# Reading the interface of a minibinder for an EthD domain protein

The starting design is a helical minibinder of 92 residues that lays its first two helices against an EthD domain-containing protein from Sphingomonadaceae. All structures and outcomes here come from computation, with nothing measured in the laboratory.

Target sequence, possibly one domain of the protein: MLKIVAAVRRKPGMTHAEYLAYIEQVHGKLATDNPLQLHRYVQNHAFDGAYGSGDRPDHVGVFHRDSVTELYFTSPQAMAETFSAEYNRTVIAPDGAHFAELPTNQALLTIETVLVPPPAAPAANMVKIMMLLTCAEGVVAAEAQAGWQAAHEAGLAAAPAFATAICGLTRSDPQDSGPGAAMAAHFGGGDQPPLALLVSIWAPEDALANFRRYERSVLASGLFHRDYSYFLFTREVEILAPRMDQ

Starting binder: GVTEEHQELFDEFAEKFDEGLDEFMEAAREKLRRDPDNVEAYNLKAEGAIDFLKMYLKFESMVQNGEDVDALRELIDEFEEVKDEYAEAIRR

The two are predicted to dock like this:
């Protein structure tokens, strides 16, 4: 399924709590008042994160994000109709200036693959771990994407307690030419390295202590940039449930 | 029906689309480097990207429907004109 992913840092001057309230209660309401051809809308509210490798104490902090937005469409046509509609141009899109730090938006058009279906009604202690992976130097996106499965399996082997705790797993592969490039241009700030892959993992909160062993092994593959790749621990908020007629 | 010429024109359009979008994004990045708080430039960038997407999907549909190849060539020319208009608007 087509999915737009946008990792957003809050507008300067907002607290994280003000930002989260705004995107859920104000911006989210604007979207549900007239969803156009949007199939599903999920906001992932970050409450914590991990960046860099634990064995690199000289790592300069990676750029934080306050949330990751996921917008689902059943077709490229539904996507184009939504973003070209008068309501989007005059109501939805301009609202971004009220909450987003526009230059630092990371955005991509993806195809989502479900590897382990997440629970339909996740428990209150469920965390959605979002791995925002950038290519290592000298690695192109196709290589990183092709190599991920082996890196993931090595990560599971290195962190068996984490592996048994996983109850959902998806990957979202960027579409980086044609319509994908246009959507990245539409949403993105432009100054961030493009994401090679988004991996979403659902696990109980007490599994987070073991996540670092898993992700360290994934990064040891050499496929992903250790400095620009980062991991958000989020609470998933469904703004618009999957629409039956989409 | 859809011929080898339709596919060749689609490949040509797809290449021009990616090149044109890169040129437009370079103009937008240059403007925004000089004036990073320019919300109007961000809005023009966002709007232009959607107009280009609509043209891409229109071209793809015309190819799939086997429409007249001269109409496909005209749309390629129209894309270049629209791209140049947006690039000029951003520089203002």
């Amino acid at each position: 399924m087509l999915k737009i992913v946008a990792a957003v840092r809050r507008k300067p001057g907002m607290t994280h709590a003000e930002y989260l309230a705004y995107i859920e209660q104000v911006h989210g309401k604007l979207a549900t008042d007239n969803p156009l051809q949007l199939h599903r809308y999920v906001q992932n509210h970050a409450f914590d994160g991990a960046y860099g490798s634990g064995d690199r104490p000289d790592h300069v902090g990676v750029f934080h994000r306050d949330s990751v937005t996921e917008l689902y469409f059943t077709s490229p046509q539904a996507m184009a109709e939504t973003f070209s509609a008068e309501y989007n141009r005059t109501v939805i899109a301009p609202d971004g200036a009220h909450f987003a730090e526009l230059p630092t938006n990371q955005a991509l058009l993806t195809i989502e693959t479900v590897l382990v279906p997440p629970p339909a009604a996740p428990a209150a202690n469920m965390v959605k771990i979002m791995m925002l992976l950038t290519c290592a130097e000298g690695v192109v996106a196709a290589e990183a994407q092709a190599g991920w499965q082996a890196a993931h399996e090595a990560g599971l082997a290195a962190a068996p307690a984490f592996a048994t705790a996983i109850c959902g797993l998806t990957r979202s592969d960027p579409q980086d030419s044609g319509p994908g490039a246009a959507m990245a241009a539409h949403f993105g700030g432009g100054d961030q390295p493009p994401l090679a892959l988004l991996v979403s993992i659902w696990a109980p909160e007490d599994a987070l202590a073991n996540f670092r062993r898993y992700e360290r092994s994934v990064l040891a593959s050499g496929l992903f940039h250790r400095d620009y790749s980062y991991f958000l621990f989020t609470r998933e908020v469904e703004i618009l449930a999957p629409r039956m007629d989409q | 029906g859809v011929t080898e010429e339709h596919q060749e024109l689609f490949d040509e359009f797809a290449e021009k689309f990616d090149e044109g979008l890169d040129e437009f994004m370079e103009a937008a990045r240059e403007k925004l480097r000089r004036d990073p708080d320019n919300v109007e430039a961000y809005n023009l960038k966002a709007e232009g990207a959607i107009d280009f997407l609509k043209m891409y999907l229109k071209f793809e549909s015309m190819v799939q429907n086997g429409e007249d190849v001269d109409a496909l060539r005209e749309l390629i020319d129209e894309f270049e004109e629209v791209k140049d208009e947006y690039a000029e608007a951003i520089r203002r």

In the binder's first helix, Phe17, Asp18, Leu21 and Met25 follow the target from Ser177 to Ala185. The second helix runs from Tyr42, on target Leu102 and Pro103, to Leu57, on target Pro76, passing target His186, Phe83 and Ala80 on the way. Each variant carries several binder swaps and is compared with the baseline, the best design so far.

## 1. Glu47Asn/Ile50Val

Binder Glu47 forms a salt bridge with target Arg89, and Ile50 packs on target Phe83, Ser84, Met183 and His186.

Computed binding goes up, and this becomes the baseline. Asn47 rests on Arg89 without the charge pair, while Val50 keeps its neighbors except Met183, which binder Leu53 now reaches. The smaller side chains may let the helix settle, though neither swap is tested alone.

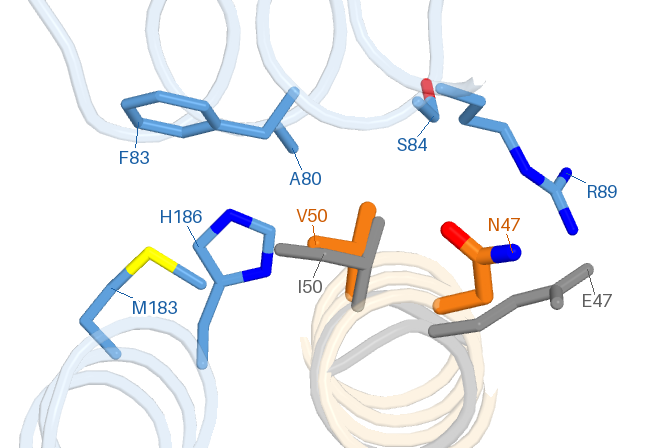
Ile50Val and Glu47Asn near target Phe83, Arg89 and His186, with old side chains gray, new ones orange and target residues blue. Each close-up shows one of several predicted models, with close polar atoms joined by dashes; a bond that most other predictions lack is treated as absent in the text.

## 2. Leu21Phe/Arg29Glu/Leu53Asn

Binder Leu21 lies on target Ala181 and Ala182, Arg29 grazes target Gly190, and Leu53 covers target Ala80, Pro179 and Met183.

Predicted binding is reduced. The binder sits differently: Phe21 moves to target Pro76, Gln77 and Ala80, Glu29 has no steady partner, and Asn53 hydrogen-bonds to the backbone of Pro76 and Ala80. Those bonds probably cannot replace leucine's nonpolar packing.

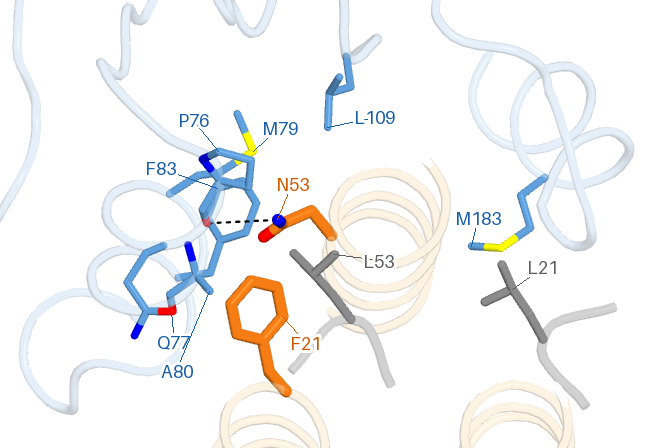
Leu53Asn and Leu21Phe with target Pro76, Gln77, Ala80 and Phe83.

## 3. Ala46Leu/Lys54Arg/Leu57Lys

Binder Ala46 sits against target His186, Lys54 hydrogen-bonds to target Ser84, and Leu57 touches target Pro76.

The result is a large predicted loss, with no reliable placement of the binder. Leucine may crowd His186, or lysine may suit the proline surface poorly, but there are no contacts to check.

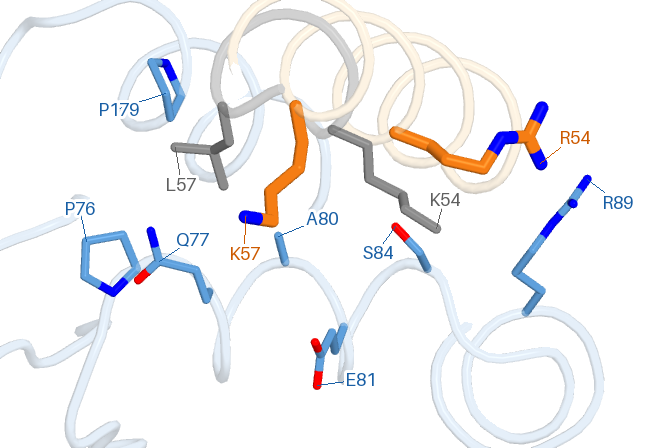
Leu57Lys and Lys54Arg near target Pro76, Ala80 and Ser84.

## 4. Val50Tyr/Asp51Gln/Tyr56His

Binder Val50 fits among target Phe83, Ser84 and His186, Asp51 pairs with target Arg89, and Tyr56 lies over target Gly178 and Pro179.

Computed binding drops sharply, and the complex has no dependable arrangement. Plausible causes include a bulky ring in valine's place and the removal of Arg89's acidic partner.

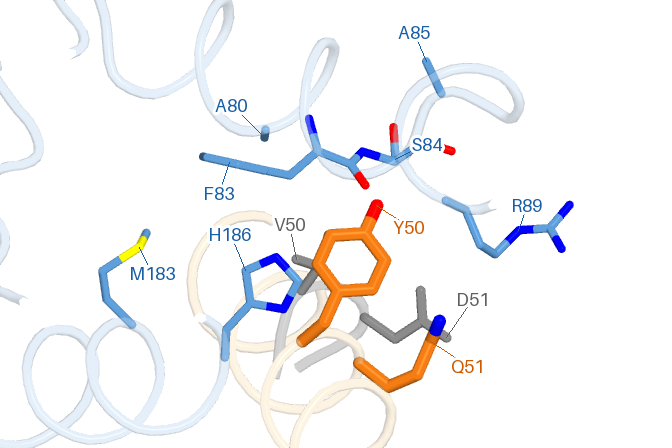
Val50Tyr and Asp51Gln beside target Phe83, Ser84, Arg89 and His186.

## 5. Lys54Val/Leu57Val/Ser61Glu

Binder Lys54 bonds to target Ser84, Leu57 meets only target Pro76, and Ser61 has no regular contact.

These swaps are predicted to improve binding, and all three are kept. Val57 now packs on target Pro76, Gln77 and Ala80, while Val54 brushes Ala80 and Ser84 and Glu61 brushes Gln77. Short, branched side chains may nest better against this target helix, even at the cost of a hydrogen bond.

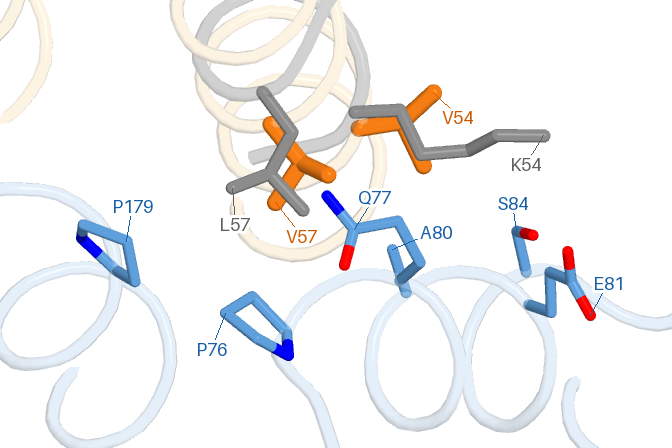
Leu57Val and Lys54Val facing target Pro76, Gln77, Ala80 and Ser84.

## 6. Phe17Gln/Ala49Thr/Val57Asn

Binder Phe17 covers target Gly178, Ala49 lies against target Ala185 and His186, and Val57 holds the patch around target Pro76.

Predicted binding is greatly reduced, and the binder's position becomes uncertain. All three swaps put polar groups at nonpolar contacts, where shedding water is likely to be costly.

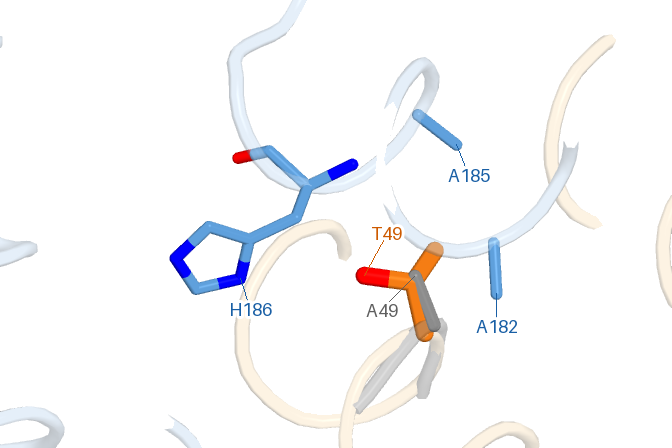
Ala49Thr next to target Ala182, Ala185 and His186.

## 7. Ala46Ser/Val50Ile/Ala89Glu

The backbone of binder Ala46 hydrogen-bonds to target His186, and Val50 touches target Phe83, Ser84, Arg89 and His186. Binder Ala89 is away from the interface.

Predicted binding is essentially unchanged, so the baseline stays. Ser46 and Ile50 keep the same partners, and Glu89 finds none. Isoleucine appears tolerable at 50, so valine alone may not explain variant 1.

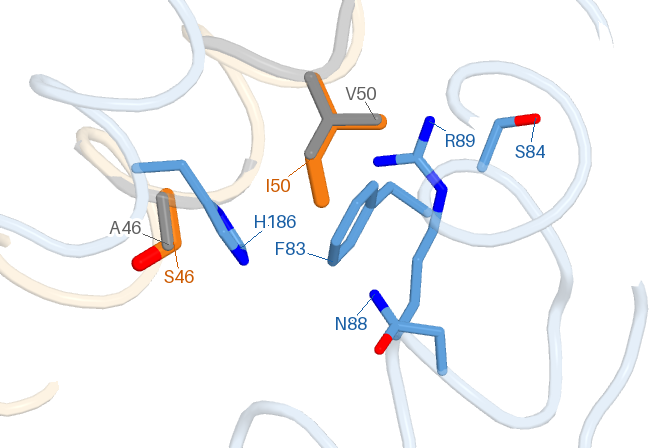
Val50Ile and Ala46Ser near target Phe83, Arg89 and His186.

## 8. Leu53Met/Tyr56Gln/Val57Ile

Binder Leu53 packs on target Met79, Ala80, Pro179 and Met183. Tyr56 covers target Gly178 and Pro179, and Val57 meets target Pro76, Gln77 and Ala80.

Computed binding goes down. Met53 trades Ala80 for target Phe83 and Ala182, Ile57 trades Gln77 and Ala80 for Pro179, and Gln56 keeps tyrosine's partners without its flat ring. Shape may matter here as much as nonpolar character.

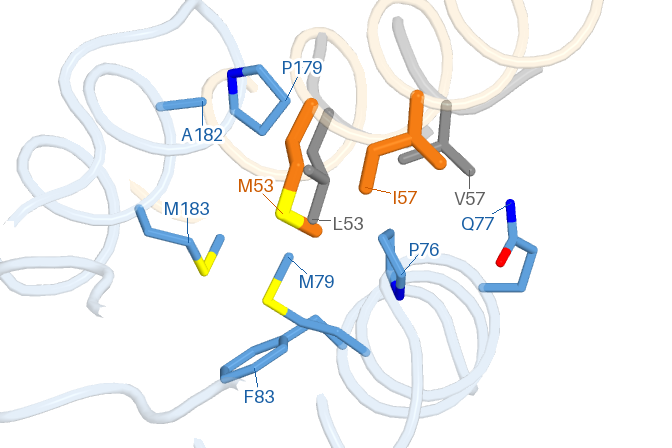
Leu53Met and Val57Ile among target Pro76, Met79, Phe83 and Pro179.

## 9. Leu21Val/Met25Ile/Leu53His

Binder Leu21 and Met25 cover target Ala181, Ala182 and Ala185, while Leu53 occupies the patch between target Met79 and Met183.

The set is predicted to be very harmful. Ile25 still reaches Ala185, but Val21 loses Ala182 and the more polar His53 loses Met79 and Pro179. A new salt bridge from binder Arg33 to target Asp191 apparently cannot offset the thinner packing.

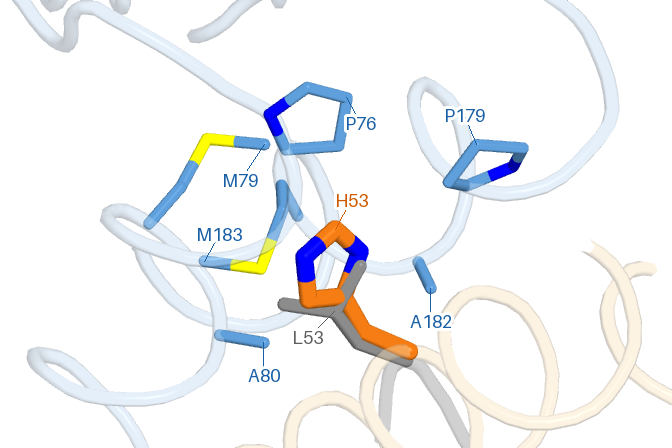
Leu53His surrounded by target Met79, Ala80, Pro179 and Met183.

## 10. Val39Leu/Ala46Ser/Asp77Glu

Binder Val39 and Asp77 have no steady target partners, and Ala46 bonds to target His186 through its backbone.

This is a predicted gain, and the variant becomes the baseline. Ser46 keeps the backbone bond and adds bonds to both the ring and backbone of His186. Leu39 lightly touches target Ala97 and Leu102, and Glu77 stays clear. The small hydroxyl looks useful, but the same swap brought neither extra bonds nor a gain in variant 7, so its effect may depend on its companions.

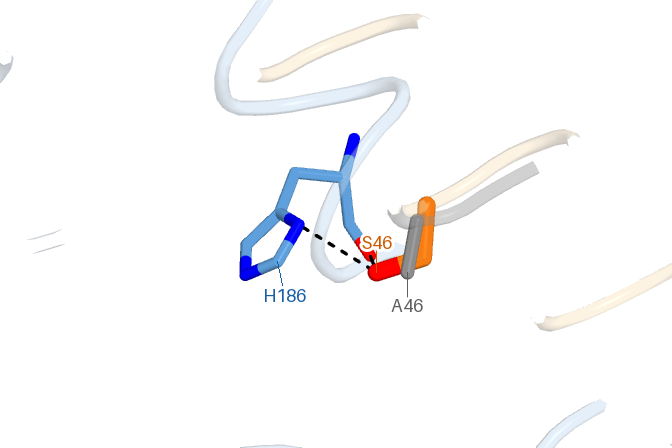
Ala46Ser beside target His186.

## 11. Phe17Tyr/Lys45Ser/Leu53Trp

Binder Phe17 rests on target Gly178, Lys45 bonds to the backbone of target Ala185 and Gly188, and Leu53 packs between target Met79 and Met183.

Computed binding falls steeply. Tyr17 gains a bond to Gly178 as binder Asp18 loses its own, and Trp53 reaches target Ile4 and Phe83 but leaves Ala80. Ser45 only skims target His186, and is probably too short to replace lysine's bonds.

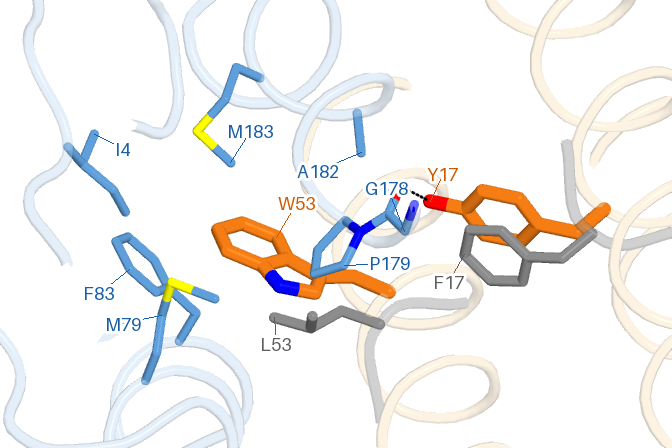
Leu53Trp and Phe17Tyr with target Ile4, Met79, Phe83 and Gly178.

## 12. Tyr42Met/Asn47Gln/Val50Trp

Binder Tyr42 packs on target Leu102 and bonds to the backbone of target Phe187. Asn47 grazes target Arg89, and Val50 sits by target Phe83 and His186.

These swaps are predicted to impair binding severely, leaving no trustworthy pose. As in variant 4, a large ring at 50 is a suspect, although methionine also removes tyrosine's hydrogen-bonding hydroxyl.

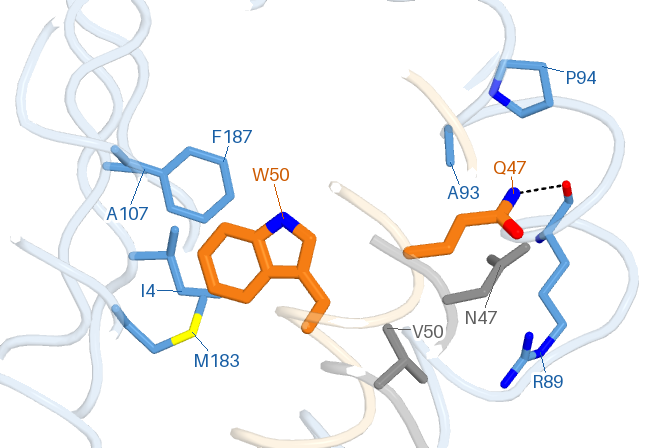
Val50Trp and Asn47Gln near target Arg89, Met183 and Phe187.

## 13. Asp18Glu/Met25Phe/Ala49Gly

Binder Asp18 touches target Ser177 and bonds to the backbone of target Gly178. Met25 meets target Ala185, and Ala49 meets Ala185 and His186.

A predicted loss follows. Phe25 keeps Ala185, but Glu18 loses the bond and Gly49 makes only faint contacts. Glycine probably leaves a gap, and it tends to loosen helices.

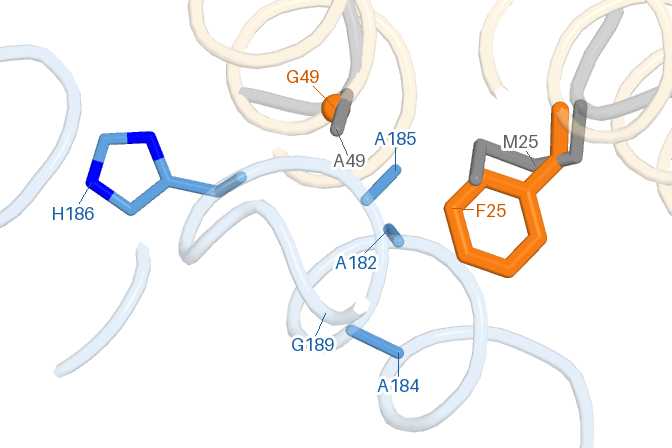
Ala49Gly and Met25Phe along target Ala182, Ala185 and His186.

## 14. Phe17Leu/Asn47Phe/Glu61Lys

Binder Phe17 lies on target Gly178, while Asn47 and Glu61 just reach target Arg89 and Gln77, respectively.

Predicted binding is much reduced. Leu17 hardly meets Gly178, Phe47 packs on Arg89 as binder Val50 loses that contact, and Lys61 remains marginal. Glycine leaves its backbone exposed, and a flat ring may cover it better than leucine does.

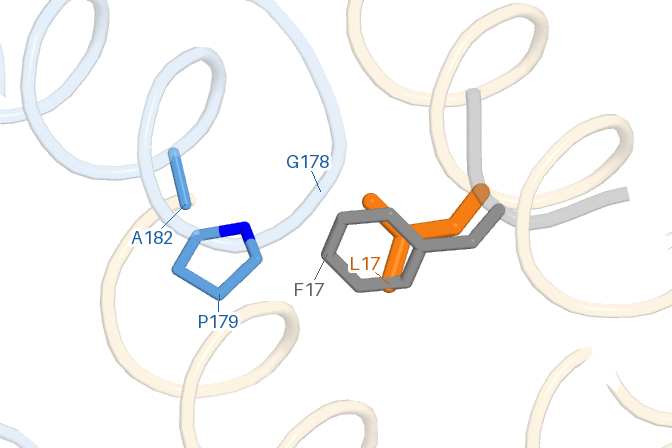
Phe17Leu opposite target Gly178, Pro179 and Ala182.

## 15. Gln7Leu/Asp37Asn/Ile76Lys

None of binder Gln7, Asp37 or Ile76 touches the target consistently.

The swaps are predicted to be about harmless, and the baseline is retained. Only Asn37 reaches the target, brushing Pro103, while binder Leu21 loses target Ala182. These positions probably lie too far out to matter much.

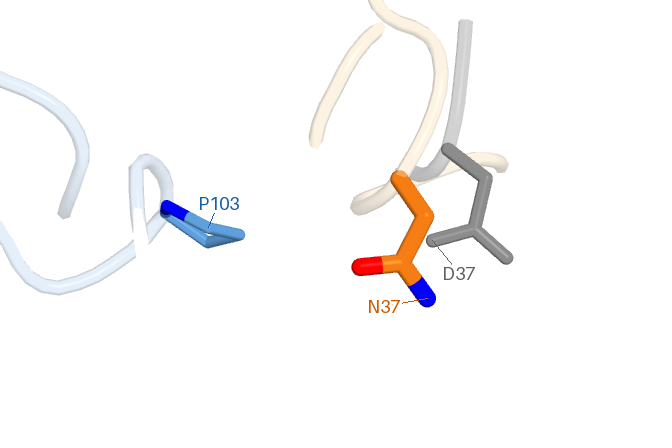
Asp37Asn near target Pro103.

## 16. Glu26Arg/Val50Ile/Val54Lys

Binder Glu26 has no stable contact, Val50 sits by target Phe83 and His186, and Val54 skims target Ala80 and Ser84.

Computed binding declines. Arg26 finds no partner, Ile50 keeps valine's neighbors, and Lys54 packs on Ser84 without regaining its earlier hydrogen bond. Since isoleucine was tolerated in variant 7, lysine is a likelier cause, though the contacts do not settle it.

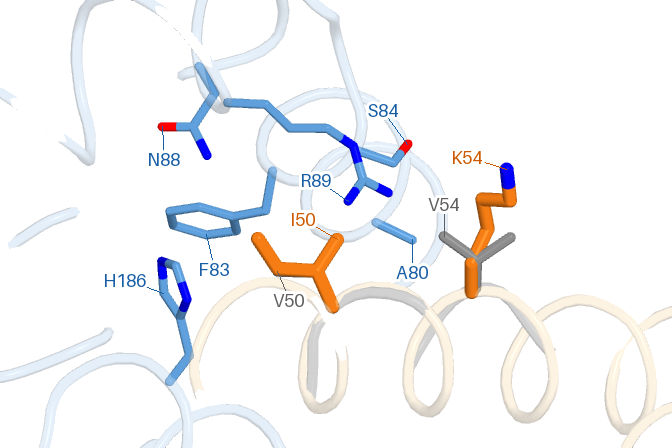
Val50Ile and Val54Lys near target Ala80, Phe83, Ser84 and His186.

## 17. Leu21Tyr/Val50Ala

Binder Leu21 covers target Ala181 and Ala182, and Val50 touches target Phe83, Ser84, Arg89 and His186.

The pair brings a large predicted loss. Ala50 keeps only Phe83, suggesting an underfilled site. Tyr21 adds a bond to the backbone of Ala181 and reaches target Ala185, but its bulk may explain why binder Asp18 leaves target Ser177 and Gly178.

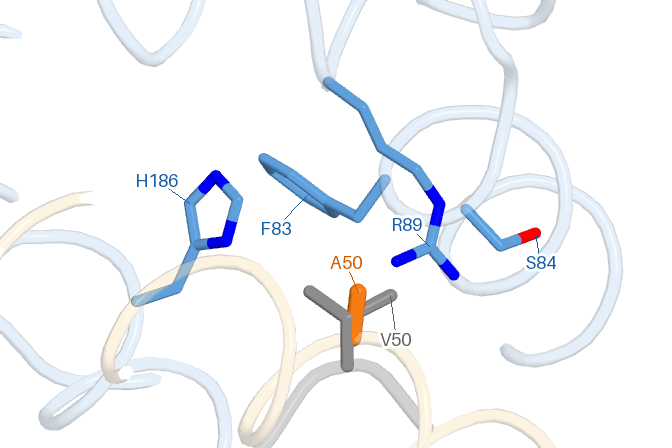
Val50Ala amid target Phe83, Ser84, Arg89 and His186.

## 18. Asn47Trp/Leu53Tyr/Val57Ala

Binder Asn47 grazes target Arg89, Leu53 packs between target Met79 and Met183, and Val57 lies on target Pro76, Gln77 and Ala80.

Computed binding goes far down. Trp47 spreads over target Arg89, Ala93 and His186, Tyr53 bonds to the backbone of Pro76, and Ala57 loses Ala80. Binder Lys45 exchanges its bonds to target Ala185 and Gly188 for one to Gly189. The rings may shift the helix, so added contacts need not mean a better fit.

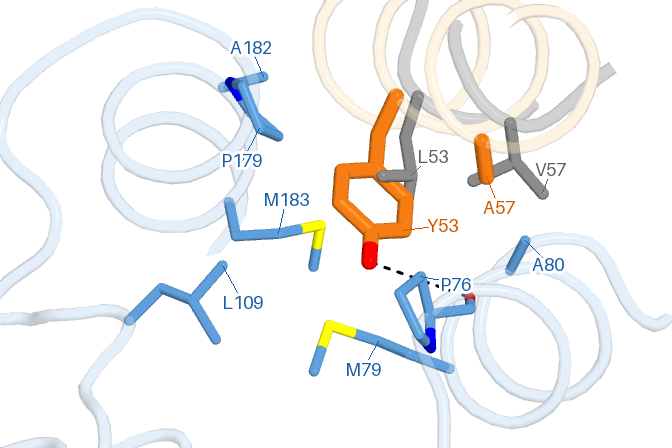
Leu53Tyr and Val57Ala with target Pro76, Met79, Ala80 and Met183.

## What this target wants

The best design overall is variant 10, which carries Val39Leu/Ala46Ser/Glu47Asn/Ile50Val/Lys54Val/Leu57Val/Ser61Glu/Asp77Glu. Its interface is modelled with confidence, and its predicted binding is far better than that of the starting design.

Final binder: GVTEEHQELFDEFAEKFDEGLDEFMEAAREKLRRDPDNLEAYNLKSNGAVDFLVMYVKFEEMVQNGEDVDALRELIEEFEEVKDEYAEAIRR

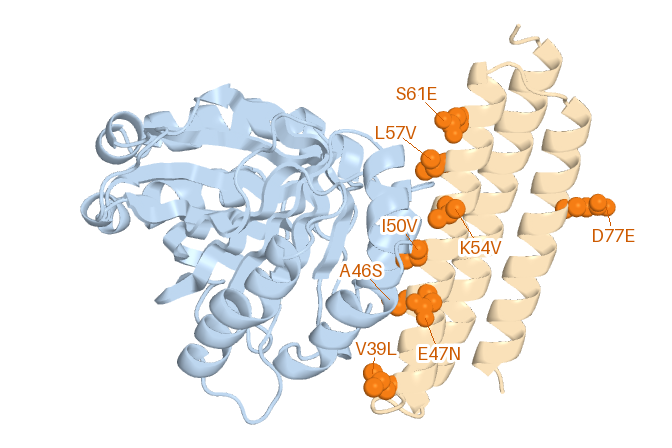
The whole final complex, with the target pale blue, the binder pale orange and side chains that differ from the start as orange spheres.

The predictions favor a closely fitted nonpolar strip on the binder's second helix: alanine at 49, valine or perhaps isoleucine at 50, leucine at 53 and valine at 57, with valine alongside at 54. This strip faces the target's Pro76 to Ser84 helix and its Pro179 to His186 helix. Binder Phe17 and Tyr56 lay rings over target Gly178, while Leu21 and Met25 cover the nearby alanines.

Around this strip, the predictions favor polar groups of the right reach: binder Asp18, Tyr42 and Lys45 for the target backbone, a small residue such as serine at 46 for target His186, and Asp51 for target Arg89.

They disfavor large rings at binder positions 21, 47, 50 and 53, polar groups at 53 and 57, and shrinking 49 or 50. Every variant replacing Leu53 has lower computed binding. Because the swaps always come in groups, each of these preferences remains an inference.